Client: The target is a YjbQ family protein, with this sequence: MSRVGYGRSRRRRRSGSGYNTRVQETLRVRTRKKYEVLDLTREVAAVVGRARVGEGLCTVFVRHATAAIVINENADAGVRADIVAALDKLFPEGVWEHDRVDDNGAAHLKAAFLGPSESVPVRDGRLALGTWQGIALVECDGPREREVLVDVRA

The starting minibinder is: DDDDDDDDEEIDEYLEELEEELAQLKQRLEFAISVLKYARENGDASEDEIRFVIAAIAQVRRQIRQIEMLMMALRRRRDDNDDDDDDQ

Structure prediction before any mutation:
Amino acid sequence: MSRVGYGRSRRRRRSGSGYNTRVQETLRVRTRKKYEVLDLTREVAAVVGRARVGEGLCTVFVRHATAAIVINENADAGVRADIVAALDKLFPEGVWEHDRVDDNGAAHLKAAFLGPSESVPVRDGRLALGTWQGIALVECDGPREREVLVDVRA
Amino acid sequence: DDDDDDDDEEIDEYLEELEEELAQLKQRLEFAISVLKYARENGDASEDEIRFVIAAIAQVRRQIRQIEMLMMALRRRRDDNDDDDDDQ
């Protein structure tokens, strides 16, 4: 509970029919480790539930260069560890040009590779995730407080 | 006092945001393809690591398609608003 807080900017747009066409909320997420995979599925689902968008697209976007959003089997600790291990093999520490600035060149590449966003269809007012899928923040340069925008579009 | 022009302006604003998002996704795609090319040619990447990168490329392509479909839907709404101009 204390890992995610609300500090949100709420935007609503209406179609001529009176249903919302767009709702945005910001989640503030506290990470505690240099590399960490945090499940945000419940928090994003709550935003979607409040948005009153029946059919559409939910985009989850982390507003930081060294964190990423993924859809994966987040509840499995093995999957979370495998993500970190794969990234470490592909993007080793200490060999990048940006290391001369902030000593975090690998974090930038890991986050850029995974990507700052994921999108999930909204059907019947709910995220259309498969049974084992979750939405996660991947911290690549923690501990940090991260802003995650949840943008629900009809 | 027709709101159709204001609705078109809102749709155009959304389309501009989506074009920017699409441009970022395309840059991410090119980066992931470069990682794949390097891993195949010059790295010691295993087959599992190659598959990980291929899956990442596929995910970026899916996200691109999702954004393009949203843009198409918005363009259709814009066209429906503009059909008050009879050119038949």

Consultant: All structures and binding effects here are computational predictions, with no experimental measurements behind them.

Client: Does F31I/E49V leave binding unchanged?

Consultant: No, predicted binding drops sharply. In the starting design, binder Phe31 on helix 1 rests against target Phe91, Leu109, Ala112 and Phe113, while Glu49 on helix 2 forms a salt bridge with target Lys89. The variant cannot be placed reliably on the target. Isoleucine may be too small for that greasy patch, and valine cannot pair with lysine, but the two effects are inseparable here. The starting design remains the current lead.

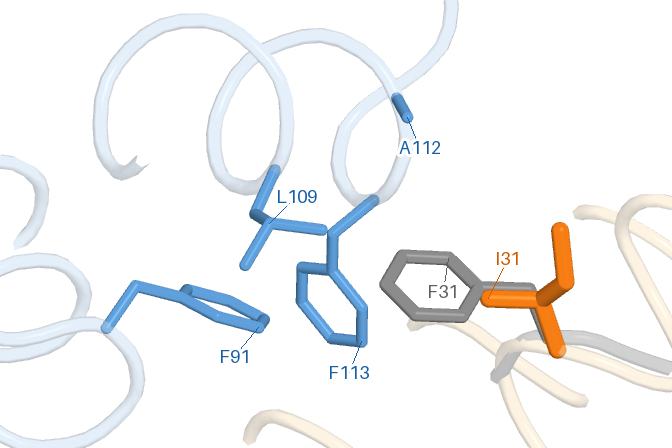
F31I laid onto the earlier pose by target Phe91, Leu109, Ala112 and Phe113, with the old side chain gray, the new one orange and target residues blue. Each close-up shows one of several predicted models, with close polar atoms joined by dashes; a bond that most other predictions lack is treated as absent in the text.

Client: Does Q59H retain, exceed or fall short of the current lead's binding?

Consultant: It is predicted to exceed it, and is carried forward. On binder helix 2, histidine packs against and hydrogen-bonds to target Glu118, just as glutamine does. The differences lie elsewhere: binder Glu21 trades its salt bridge with target Arg153 for a hydrogen bond to target Ser119, and binder Gln63 and Gln66 bond to that serine's backbone. The stiffer ring may seat the binder better along this strand.

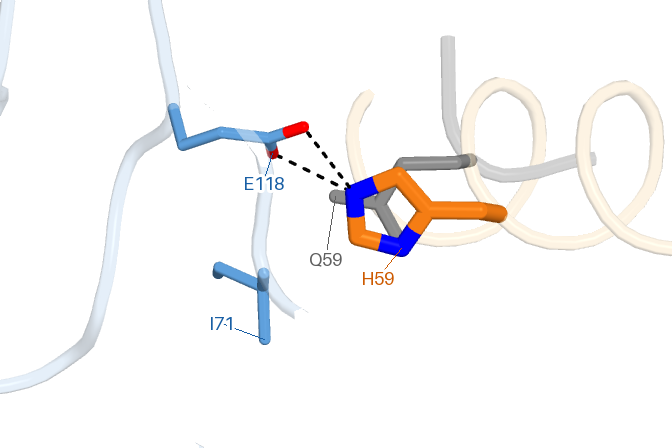
Q59H beside target Ile71 and Glu118.

Client: How would A32Q change the interaction with the target?

Consultant: It is expected to strengthen it, so Gln32 joins the current lead. Alanine at this helix 1 position only packs against target Phe113. Glutamine keeps that contact and adds a hydrogen bond to the Phe113 backbone, which a methyl group cannot make. That plausibly outweighs the loss of binder Arg28's bond to the backbone of target Ser117.

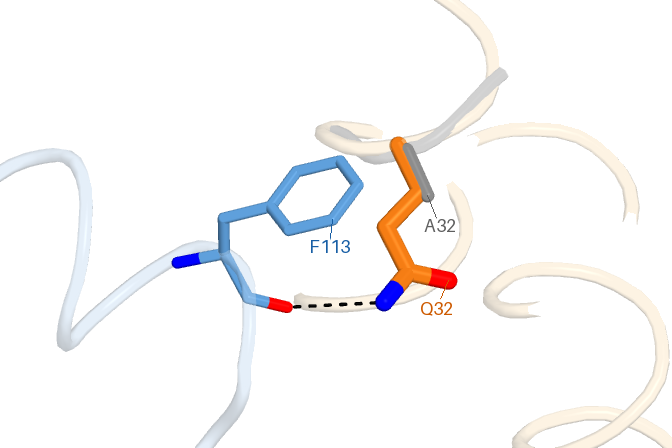
A32Q next to target Phe113.

Client: What's the binding verdict on V53T/Q63R?

Consultant: Unfavorable: much weaker predicted binding, so neither stays. On binder helix 2, Val53 touches target Leu90 and Phe113, whereas threonine reaches only Phe113. Arg63 gives up glutamine's bond to the target Ser119 backbone, gaining a hydrogen bond to target Ser117 and a salt bridge with Glu118. Binder Glu21 and Gln66 also lose their bonds to Ser119. A hydroxyl in a hydrophobic contact could be costly, as could the rearrangement along the strand.

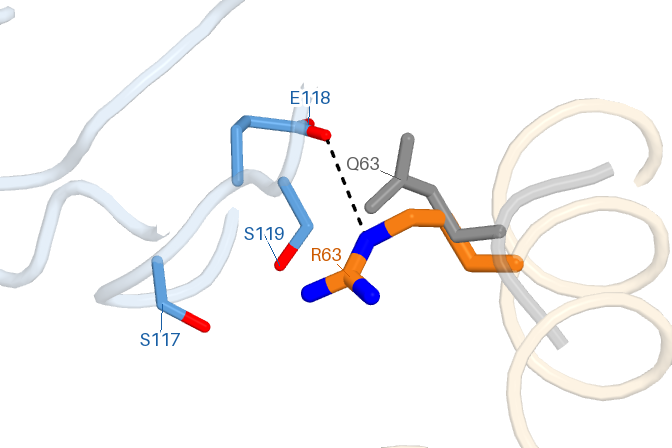
Q63R with target Ser117, Glu118 and Ser119.

Client: Hypothetically, would K37Q make this binder worse or better?

Consultant: Neither, by the predictions. Neither lysine nor glutamine at this helix 1 position makes lasting contact with the target, so the charge probably matters little. The current lead keeps Lys37.

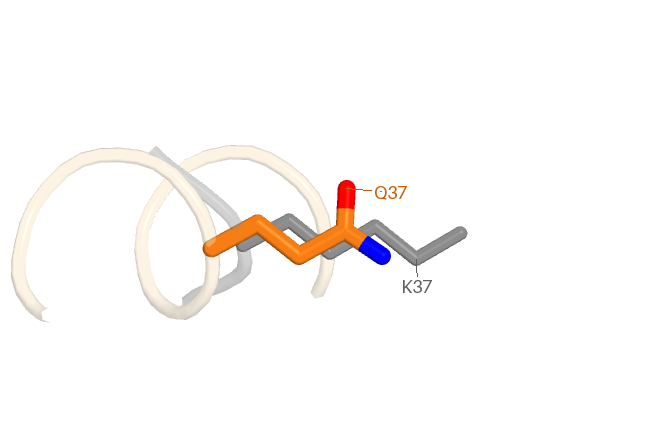
K37Q, with no target residue near enough to draw.

Client: Does E13D leave binding unchanged?

Consultant: Yes, predicted binding is about the same. Binder Glu13 on helix 1 forms a salt bridge with target Arg13, while the shorter aspartate only grazes target Arg153. The bridge seems dispensable, as exposed ion pairs often are. The mutation is not kept.

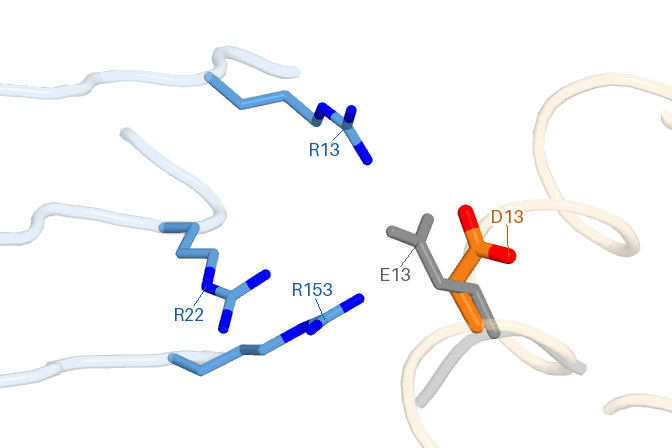
E13D near target Arg13, Arg22 and Arg153.

Client: Does Y14W/E49L retain, exceed or fall short of the current lead's binding?

Consultant: It exceeds it in the predictions, and both mutations are kept. Binder Tyr14 lies against target Arg153, and the larger tryptophan covers Ala154 as well. Binder Glu49 by now only packs against target Lys89, whereas leucine also reaches Ala86 and Leu90. Binder Val35 gains contact with target Leu90, and binder Phe52 with target Ile83. Both mutations plausibly bury more nonpolar surface, though neither can take sole credit.

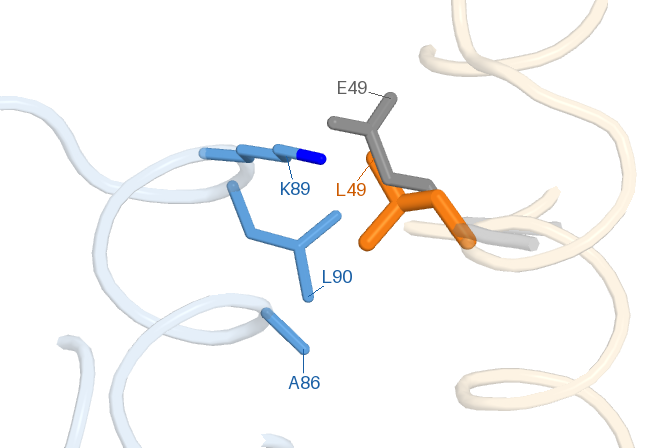
E49L against target Ala86, Lys89 and Leu90.

Client: How would V35E/F52M change the interaction?

Consultant: It is predicted to weaken it greatly, leaving no dependable bound pose, so the current lead stands. Binder Val35 nestles against target Leu90, Phe91 and Phe113, and binder Phe52 against target Ile83, Ala86, Leu90 and Phe113. Burying a carboxylate there would cost its water shell, and methionine lacks a broad, rigid ring. Either could be responsible.

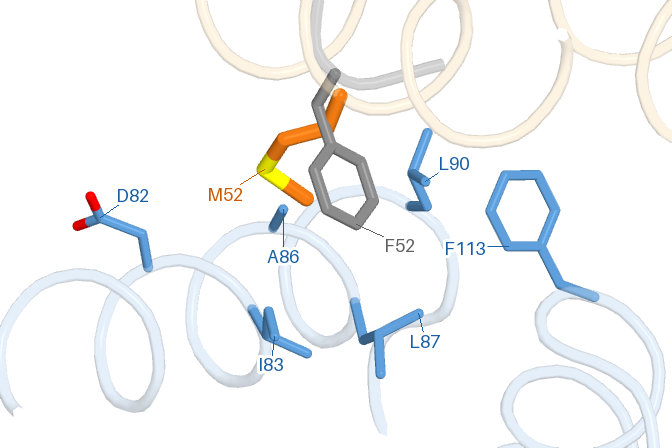
F52M laid onto the earlier pose among target Ile83, Ala86, Leu87, Leu90 and Phe113.

Client: What's the verdict on Q66L?

Consultant: Indifferent: no real change in predicted binding. Binder Gln66 on helix 2 touches target Pro121, and leucine adds Leu57 and Ser119. The wider contact brings no evident gain, suggesting that this site accepts polar or greasy side chains. Gln66 stays.

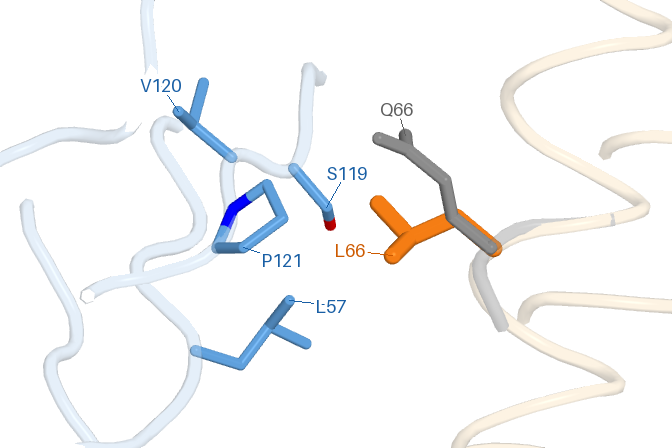
Q66L near target Leu57, Ser119, Val120 and Pro121.

Client: Would R28Q make the binder worse or better?

Consultant: Neither, as modelled, so it is set aside. Binder Arg28 on helix 1 packs against target Leu114 and Gly115 and bonds to the Leu114 backbone. Glutamine loses that packing but bonds to the backbones of both Phe113 and Leu114. The binder shifts: its Trp14 gains target Asn20, Thr21 and Arg22, while its Glu17 loses a salt bridge with target Arg153 and its Glu21 a bond to target Ser119. Gains and losses may cancel.

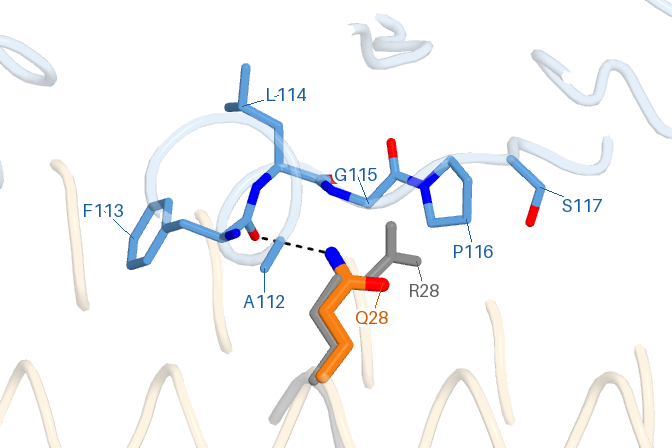
R28Q along target Ala112 through Ser117.

Client: Does E17N/E21V leave binding unchanged?

Consultant: No, predicted binding falls a long way, and the pair is dropped. On helix 1, binder Glu17 forms salt bridges with target Arg22 and Arg153, but neutral asparagine merely brushes Arg22. Val21 cannot make glutamate's hydrogen bond to target Ser119 and hardly reaches Ser117. Losing the charge that faces two arginines is a plausible cause, though valine, a poor helix former, may contribute.

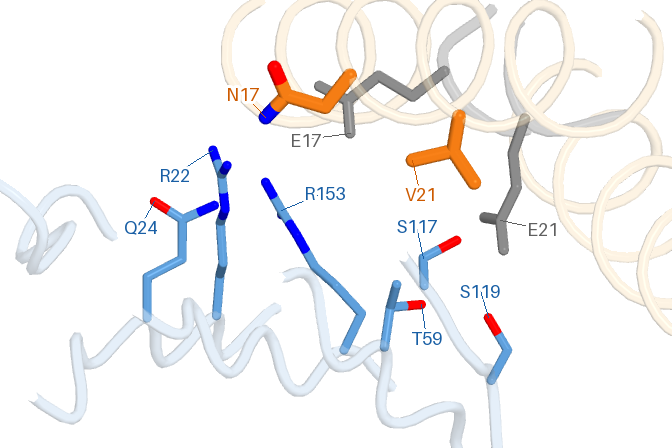
E17N/E21V near target Arg22, Thr59, Ser117, Ser119 and Arg153.

Client: Does D7R retain, exceed or fall short of the current lead's binding?

Consultant: It is expected to retain it. Binder Asp7, near the start of helix 1, hydrogen-bonds to target Asn20, whereas arginine finds no stable partner. This peripheral bond appears to be worth little. The current lead keeps Asp7.

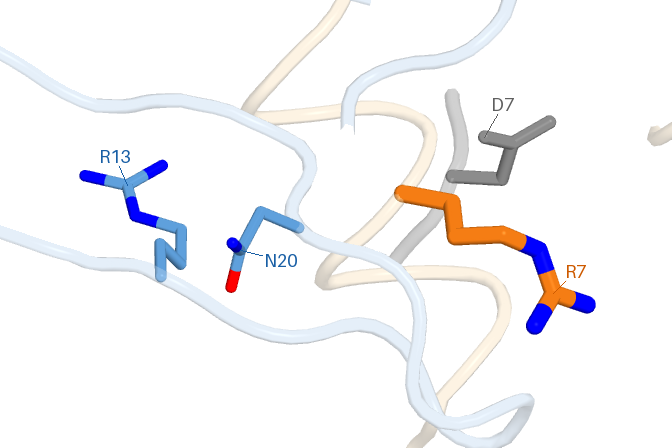
D7R near target Arg13 and Asn20.

Client: How would D3A/Q63E change the interaction?

Consultant: It likely wouldn't change it, according to the predictions, and neither is adopted. Binder Asp3 only skims target Arg14, and alanine has no persistent contact. Glu63 loses glutamine's bond to the target Ser119 backbone and sits near the like-charged target Glu118. That looks unfavorable, so the contacts don't explain the even result.

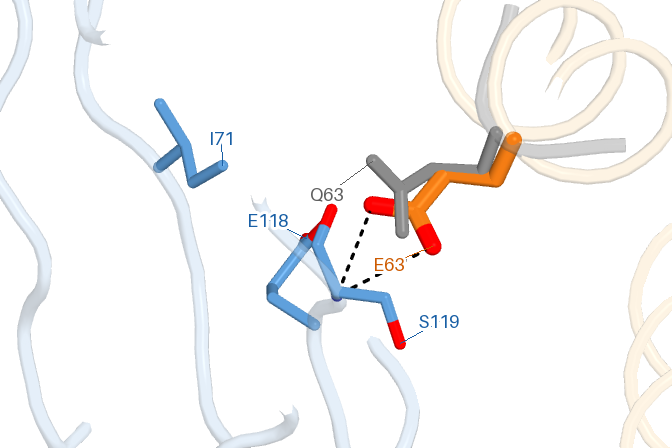
Q63E beside target Ile71, Glu118 and Ser119.

Client: What's the verdict on E17D/E21L/R28Q?

Consultant: Favorable: stronger predicted binding, and all three enter the current lead. Binder Asp17 preserves glutamate's salt bridges with target Arg22 and Arg153. Leu21 gives up the bond to target Ser119 and only lightly touches that strand. Gln28 bonds to the backbones of target Phe113 and Leu114 while retaining arginine's contact with Gly115. Binder Gln24 now packs against target Pro116 and bonds to Ser117, and binder Phe31 gains target Leu109.

R28Q alone makes no predicted difference, so the gain seems to need one or both companions. Set beside E17N/E21V, this suggests that the charge at binder position 17 matters more than the hydrogen bond at 21.

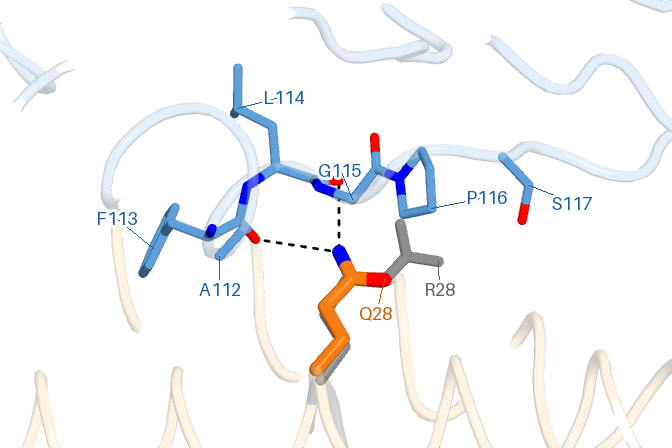
R28Q with target Phe113, Leu114, Gly115 and their neighbors.

Client: Would Q28N/F52L/Q66M make the binder worse or better?

Consultant: Far worse, by the predictions, so none is kept. Binder Asn28, a carbon shorter than glutamine, loses both backbone bonds. Leu52 scarcely reaches target Ala86, where phenylalanine covers Ala86, Leu90 and Phe113. Met66 keeps contact with target Leu57 and Pro121 but loses glutamine's bond to the Ser119 backbone. Since binder position 66 tolerates leucine, the shortened side chains at 28 and 52 are the likelier causes.

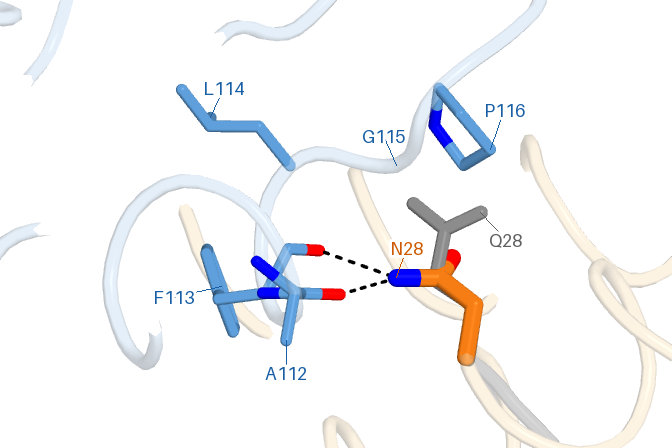
Q28N beside target Ala112 through Pro116.

Client: Which design is best overall?

Consultant: The one carrying Y14W/E17D/E21L/R28Q/A32Q/E49L/Q59H. It has a confidently modelled interface and is predicted to bind far better than the start.

Its sequence is: DDDDDDDDEEIDEWLEDLEELLAQLKQQLEFQISVLKYARENGDASEDLIRFVIAAIAHVRRQIRQIEMLMMALRRRRDDNDDDDDDQ

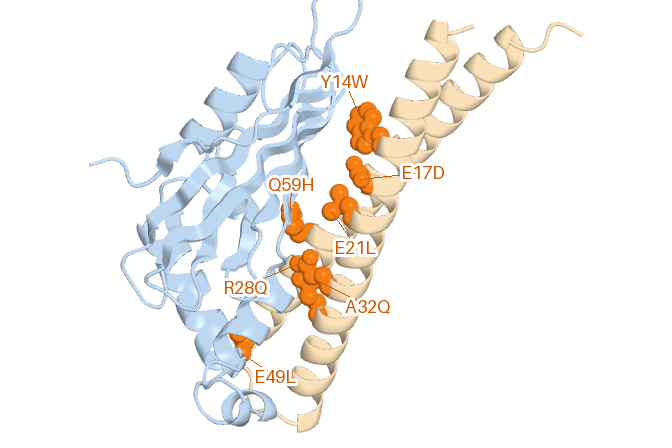
The final complex, with the target pale blue, the binder pale orange and side chains that differ from the start as orange spheres.

Client: What does this target want from a binder?

Consultant: The predictions favor hydrophobic cover over target Leu90, Phe91 and Phe113, supplied by binder Phe31, Val35, Leu49, Phe52, Val53 and Ala56. Beside that patch, they favor glutamines at binder positions 28 and 32, long enough to bond to the backbone of target Phe113 and Leu114, with binder Gln24 meeting target Ser117. They also favor binder His59 against target Glu118, an acid at binder position 17 between target Arg22 and Arg153, and binder Trp14 over target Arg153 and Ala154. Binder positions 3, 7, 13, 37 and 66 look permissive.

The predictions argue against shrinking the phenylalanines, putting polar or charged groups in the hydrophobic patch, shortening Gln28 or neutralizing position 17, although each of these warnings comes from mutations made in combination.